Client: The target is the bacterial medium/long-chain acyl-CoA thioesterase YigI: MVAANQAATGLPGFLGADFTEFGPGRLVARMPVRDDMLTLFGNIHGGVMAALVDHVLGCVLYPLMRRGQWAATTEFKLNYLAPVSGGDLVAESTVLAMTKRTAVVRVEVTNEGHLACVAQGTLLVVEPQPKA

The starting minibinder is: MSMSFEEILEKIREIAEEDGVDLSDFDLEKIAKQAQSVQEWAEDRDYEFDDSSMENAISFILAAARFTQFFQ

Consultant: Every structure and binding effect here is a computed best guess, not a measurement.

Client: Can you tell me how binding shifts, if at all, with E55D/F60Y? Binder Glu55 forms a salt bridge with target Arg67, and binder Phe60 nestles among target Ala4, Phe19, Phe22, Leu27, Tyr62 and Pro63.

Consultant: Predicted binding shifts downward, so the starting design remains the parent, the one we build on. The variant has no reliable placement. A shorter acid may miss the arginine, or the added hydroxyl may suit that greasy pocket poorly.

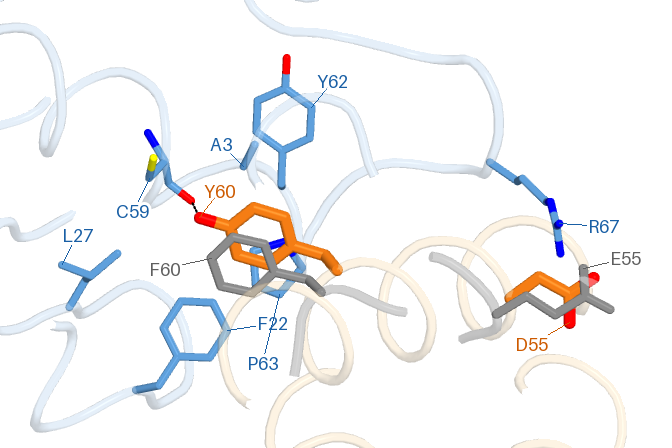
E55D/F60Y near target Phe22, Tyr62, Pro63 and Arg67, with old side chains gray, new ones orange and target residues blue. In every panel, a dashed line is a polar contact in that particular model; the text counts only contacts that most of the models share.

Client: Is E18M/W41N neutral for binding? Binder Glu18 pairs with target Arg67, while Trp41, in the binder's second helix, covers target Pro24, Gly25, Leu64, Val95 and Met98.

Consultant: No, it's predicted to be detrimental, and the parent stays. No convincing complex emerges. Small, polar asparagine probably cannot cover the tryptophan's patch, though an acid disappears too.

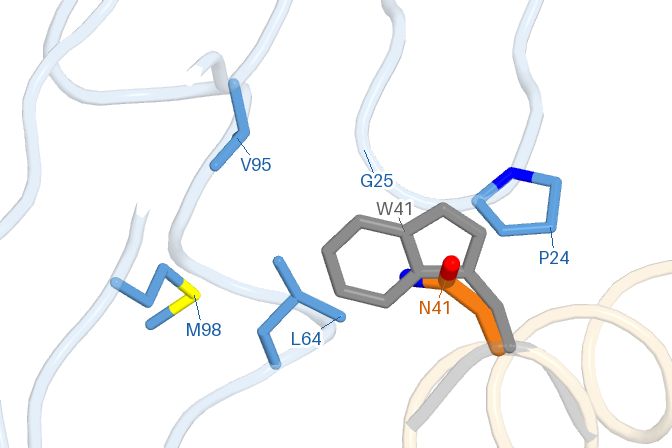
W41N overlaid on the parent's pose, with target Pro24, Leu64, Val95 and Met98.

Client: Is F49Y/S53N a stronger binder? The binder's loop residue Phe49 grazes target Pro63, and its third-helix Ser53 grazes target Pro63, Met65 and Arg66.

Consultant: Yes, it's predicted to be stronger, and becomes the parent. Binder Tyr49 hydrogen-bonds to the target backbone at Pro63, and binder Asn53 does so at Leu64 and Met65. Binder Asp50 also gains a salt bridge to target Arg66. Both new side chains seem to bring polar groups within reach of exposed backbone.

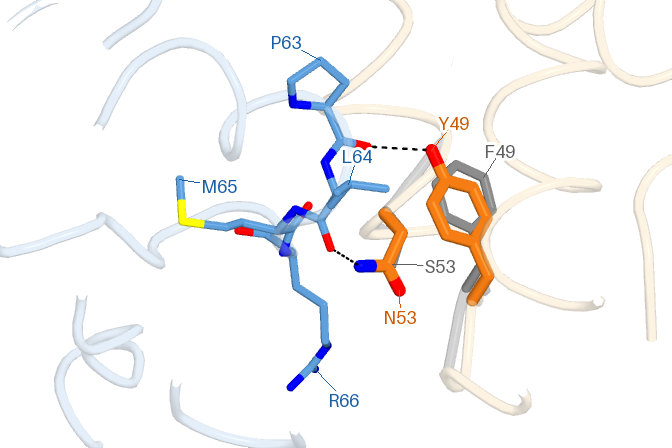
F49Y/S53N beside target Pro63, Leu64, Met65 and Arg66.

Client: Would F60Y/A64V tighten or loosen the grip? Binder Phe60 now meets target Val2, Phe19, Phe22, Leu27, Tyr62 and Pro63; binder Ala64 brushes target Gln6.

Consultant: Loosen it greatly, by prediction, so neither replacement stays. The binder finds no dependable position. Tyrosine at 60 again accompanies a loss, suggesting a cost for burying its hydroxyl, although branched valine may also strain the helix.

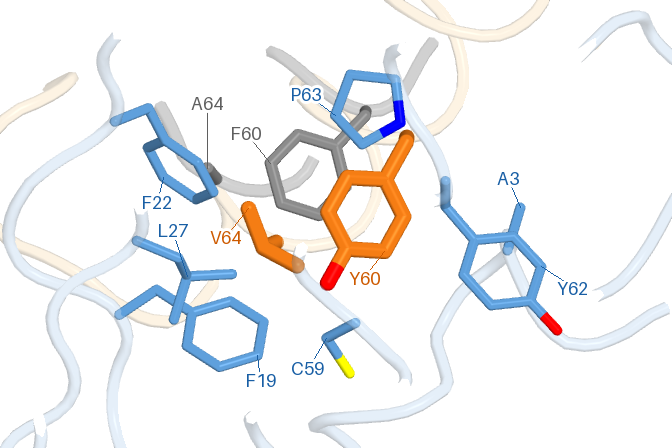
F60Y/A64V among target Phe19, Phe22, Leu27, Tyr62 and Pro63.

Client: Binder Asn56 hydrogen-bonds to target Tyr62 and Met65 and lies against target Arg66 and Arg67; binder Ala63 touches target Val2. Comment on whether N56W/A63E favours or disfavours binding.

Consultant: It strongly disfavours modelled binding and is dropped. The arrangement is too uncertain to give contacts. Tryptophan plausibly crowds a snug polar site, while glutamate puts charge beside a nonpolar surface.

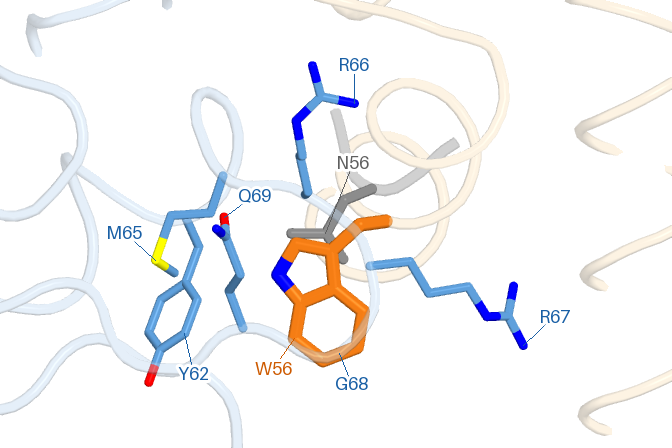
N56W beside target Tyr62, Met65, Arg66 and Arg67.

Client: How does binding shift, if at all, with E18Y/D50E? Binder Glu18 and Asp50 form salt bridges with target Arg67 and Arg66, respectively.

Consultant: It's computed to shift downward, so the parent stands. Binder Tyr18 makes no lasting contact, Glu50 only skims target Arg66, and binder Glu55 loses its bridge to target Arg67. Keeping the charge at 50 does not keep the pairing, perhaps because the longer acid sits differently.

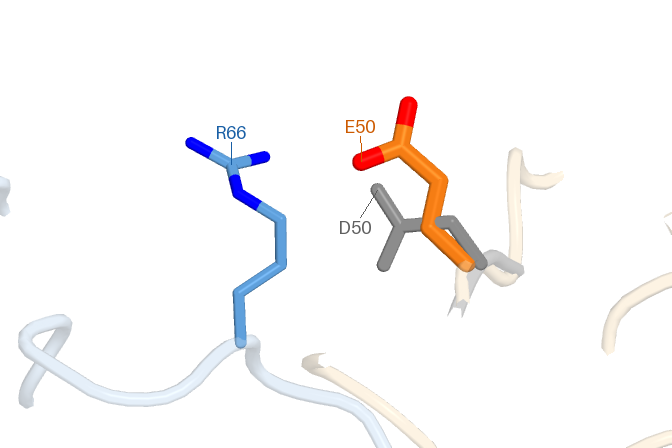
D50E next to target Arg66.

Client: Is I15Y/W41V a neutral change? Binder Ile15 just reaches target Arg67. Binder Trp41 covers target Pro24, Gly25, Leu64 and Val95, and hydrogen-bonds to that proline's backbone.

Consultant: No, it's expected to be highly detrimental, and is discarded. No trustworthy binding mode appears. Valine is hydrophobic but, like asparagine, much smaller than tryptophan, so the broad ring may matter. The added bulk at 15 could also contribute.

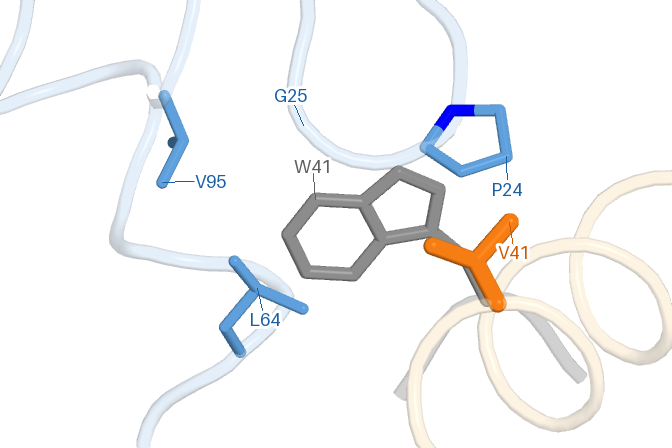
W41V overlaid on the parent's pose, with target Pro24, Gly25, Leu64 and Val95.

Client: Does V38T/T68H make a stronger binder? Binder Val38 rests on target Pro63, while Thr68, late in the binder's third helix, has no consistent partner.

Consultant: Yes, stronger in the prediction, and both replacements carry forward. Binder Thr38 keeps the proline contact. Binder His68 lies against target Asp18 and Phe19, hydrogen-bonding to the former and to the latter's backbone. Histidine's reach and polar ring offer the likelier explanation, though this step does not separate the two.

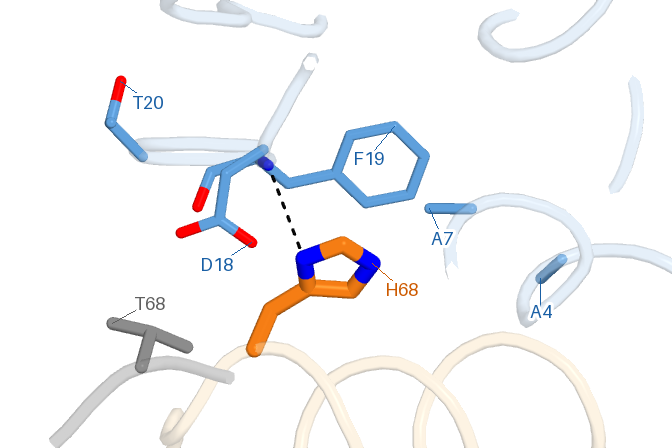
T68H near target Ala4, Asp18, Phe19 and Thr20.

Client: Would E43L/A64L tighten or loosen the hold? Binder Glu43 has no regular target contact, and binder Ala64 now touches target Phe22.

Consultant: It's predicted to tighten it, giving a new parent. Binder Leu43 stays unengaged, but binder Leu64 spans target Phe19 and Phe22. Binder Tyr47 moves its backbone hydrogen bond from target Leu64 to Met98, while binder Glu18 and Gln34 lose polar links. Fuller coverage of the aromatic patch plausibly outweighs those losses.

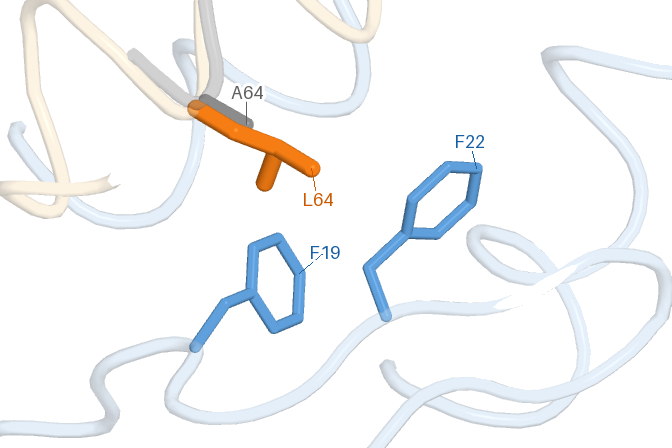
A64L against target Phe19 and Phe22.

Client: Binder Glu48 brushes target Lys100, and binder Phe70 lies along target Phe19 through Phe22. Does E48R/F70L favour or disfavour binding?

Consultant: It does neither in the model, so the parent is kept. Binder Arg48 grazes target Arg66. Binder Leu70 holds only target Thr20 and Glu21, but binder Phe71 picks up target Phe22, possibly compensating.

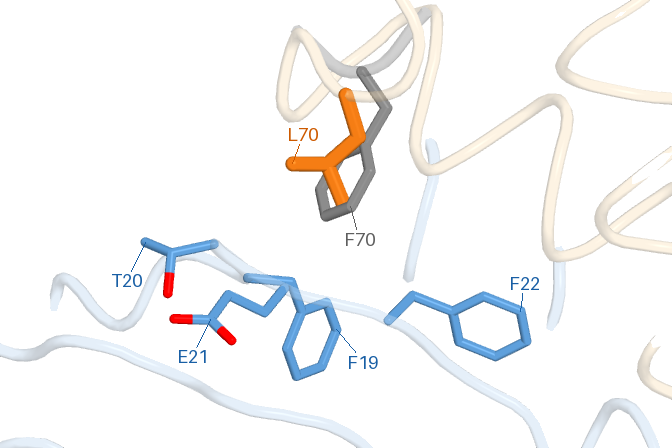
F70L along target Phe19, Thr20, Glu21 and Phe22.

Client: Can you say how binding shifts with S37A/E55K? Binder Ser37 lightly contacts target Pro24, and binder Glu55 pairs with target Arg67.

Consultant: Predicted binding hardly shifts, and the parent remains. Binder Ala37 keeps the light contact, Lys55 leans on target Arg67, and binder Ser59 gains a hydrogen bond to that arginine. The salt bridge therefore looks replaceable.

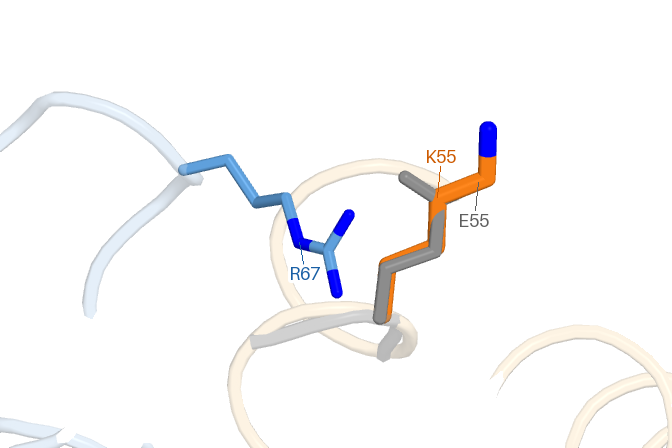
E55K beside target Arg67.

Client: Is D19E/Y49F neutral as far as binding goes? Binder Asp19 lacks a stable partner; binder Tyr49 bonds to the backbone of target Pro63 and touches target Leu64.

Consultant: Yes, about neutral as modelled, and it isn't adopted. Binder Glu19 skims target Met1, while binder Phe49 loses the hydrogen bond and only brushes the proline. The hydroxyl seems dispensable here, hinting that binder Asn53 matters more in the earlier gain.

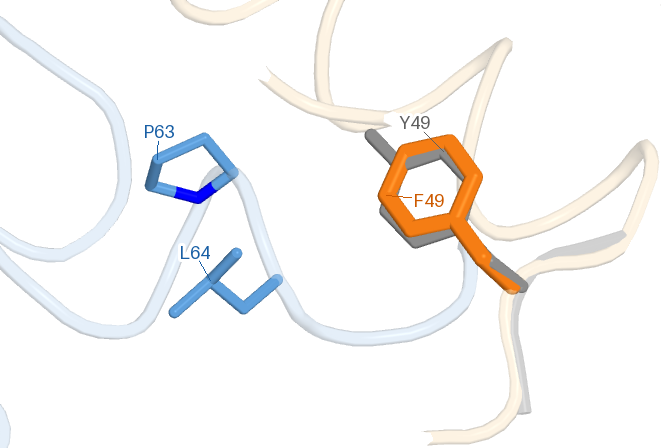
Y49F beside target Pro63 and Leu64.

Client: Is Y49L/D50N a stronger binder? Binder Tyr49 has those same contacts, and its loop neighbour Asp50 pairs with target Arg66.

Consultant: No, it's predicted to be far weaker, and is set aside. Binder Leu49 loses regular contact, Asn50 has no salt bridge, and binder Ser52 stops resting on target Arg66. Losing the ring, the charge or both may unsettle this loop.

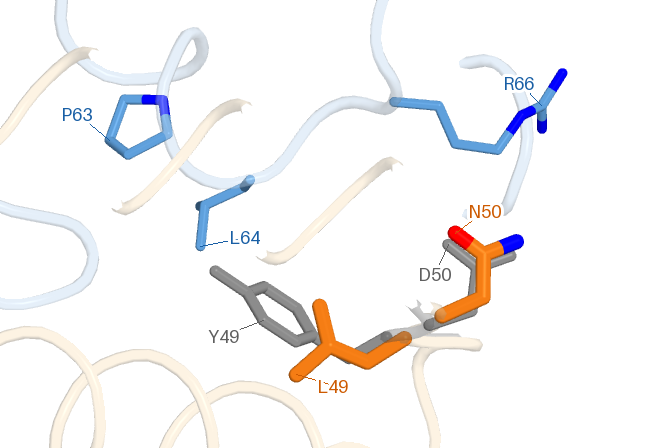
Y49L/D50N near target Pro63, Leu64 and Arg66.

Client: Would S59F/L64A tighten or loosen the grip? Binder Ser59 grazes target Met1, and binder Leu64 covers target Phe19 and Phe22.

Consultant: The expected grip loosens, so we keep the parent. Binder Phe59 still only grazes the methionine, Ala64 reaches just target Phe22, and binder Phe60 loses target Leu27. This fits the idea that leucine fills useful space at binder position 64.

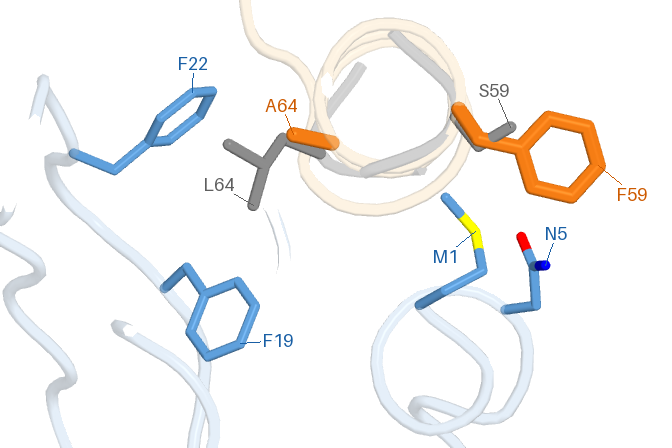
S59F/L64A with target Met1, Asn5, Phe19 and Phe22.

Client: Binder Ile61 sits against target Phe22, and binder Phe67 against target Asn5. Comment on whether I61V/F67W favours or disfavours binding.

Consultant: It heavily disfavours predicted binding and goes no further. Binder Val61 keeps its partner, but Trp67 switches to target Phe19. Binder Phe60 loses target Phe22, and binder His68 loses contacts with target Ala4 and Asp18. The larger ring may displace its neighbours, though trimming position 61 could also hurt.

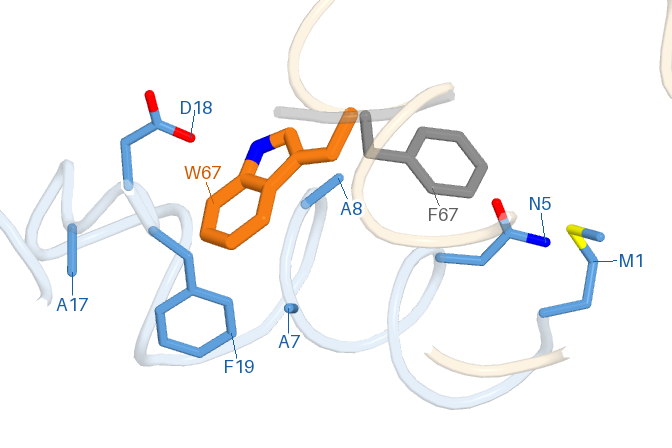
F67W near target Asn5, Asp18 and Phe19.

Client: Which way, if any, does binding shift with N56S/I61L? Binder Asn56 bonds to the target backbone at Tyr62 and Met65, and binder Ile61 touches target Phe22.

Consultant: It shifts upward in the prediction, making this the parent. Binder Ser56 hydrogen-bonds to the target backbone at Met65, Arg66 and Arg67, while binder Leu61 stays on target Phe22. Serine may fit this target loop more closely, and leucine generally suits helices; either could help.

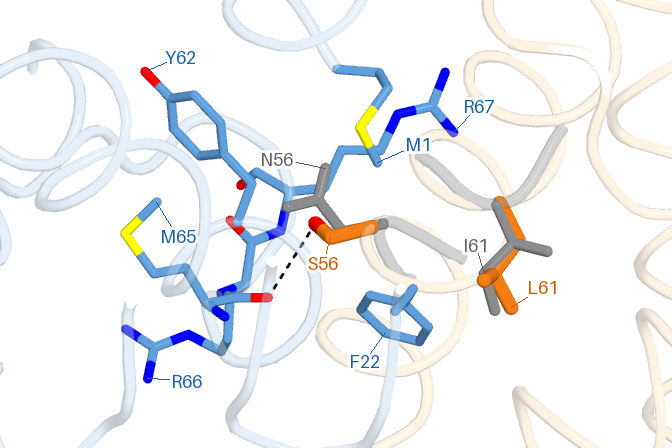
N56S/I61L with target Phe22, Met65, Arg66 and Arg67.

Client: Is W41H/F67Q neutral? Binder Trp41 covers target Pro24, Gly25, Leu64 and Val95, and binder Phe67 meets target Asn5.

Consultant: No, it's computed to be very detrimental, and the parent holds. The binder repositions, with its His41 on target Gly23 and its Gln67 on target Pro12. New salt bridges form, but binder Tyr47 leaves target Met98. Smaller, more polar side chains probably cannot anchor the original arrangement.

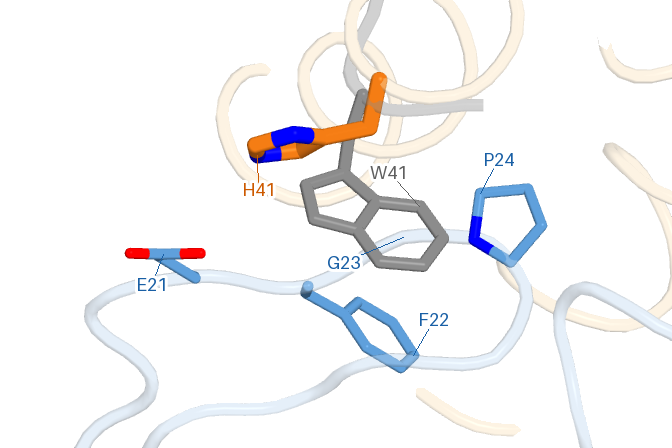
W41H with the parent overlaid on the new pose, near target Glu21, Phe22, Gly23 and Pro24.

Client: Is S59W/F70M a stronger binder? Binder Ser59 rests on target Met1, and binder Phe70 runs along target Phe19 through Phe22.

Consultant: No, it's predicted to bind about as well, leaving the parent unchanged. Binder Trp59 only skims target Met1, Val2 and Tyr62, and binder Met70 keeps target Thr20 through Phe22. Both positions seem peripheral enough to tolerate these replacements.

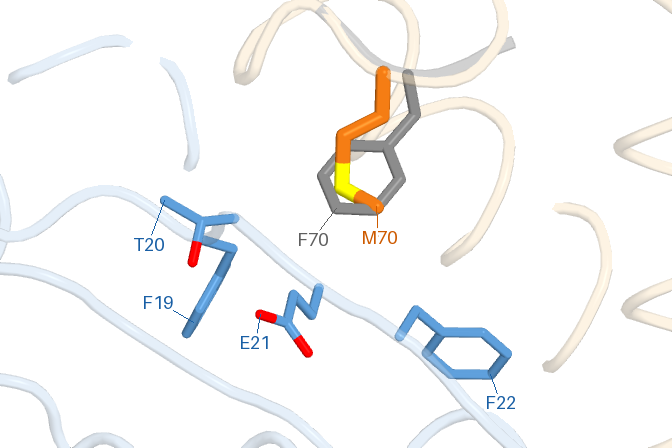
F70M along target Phe19, Thr20, Glu21 and Phe22.

Client: Which design comes out best overall?

Consultant: The one carrying V38T/E43L/F49Y/S53N/N56S/I61L/A64L/T68H, predicted to bind far better than the start, with a confidently modelled interface: MSMSFEEILEKIREIAEEDGVDLSDFDLEKIAKQAQSTQEWALDRDYEYDDSNMESAISFLLALARFHQFFQ

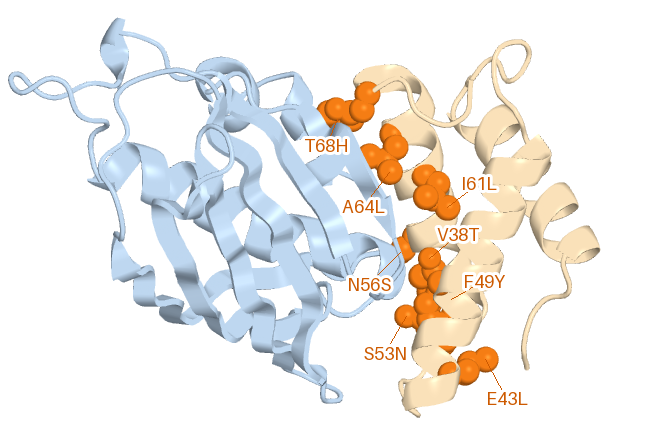
The final complex, with the target pale blue, the binder pale orange and side chains that differ from the start as orange spheres.

Client: What does this target want from a binder?

Consultant: The predictions favour hydrophobic anchors flanked by hydrogen bonds, though paired replacements leave individual roles inferred. Keep binder Trp41 over target Pro24, Leu64 and Val95, binder Phe60 among target Phe22, Leu27, Tyr62 and Pro63, and leucines at binder 61 and 64 against target Phe22.

Compact polar side chains, binder Asn53 and Ser56, suit the target backbone from Leu64 to Arg67, supported by a ring at binder 49 and aspartate at 50. Binder His68 suits target Asp18 and Phe19.

Binder positions 37, 48 and 70 look more forgiving. The predictions argue against shrinking binder Trp41 or Leu64, adding a hydroxyl at 60, putting a bulky ring at 56, or trading binder Phe67 for tryptophan or glutamine.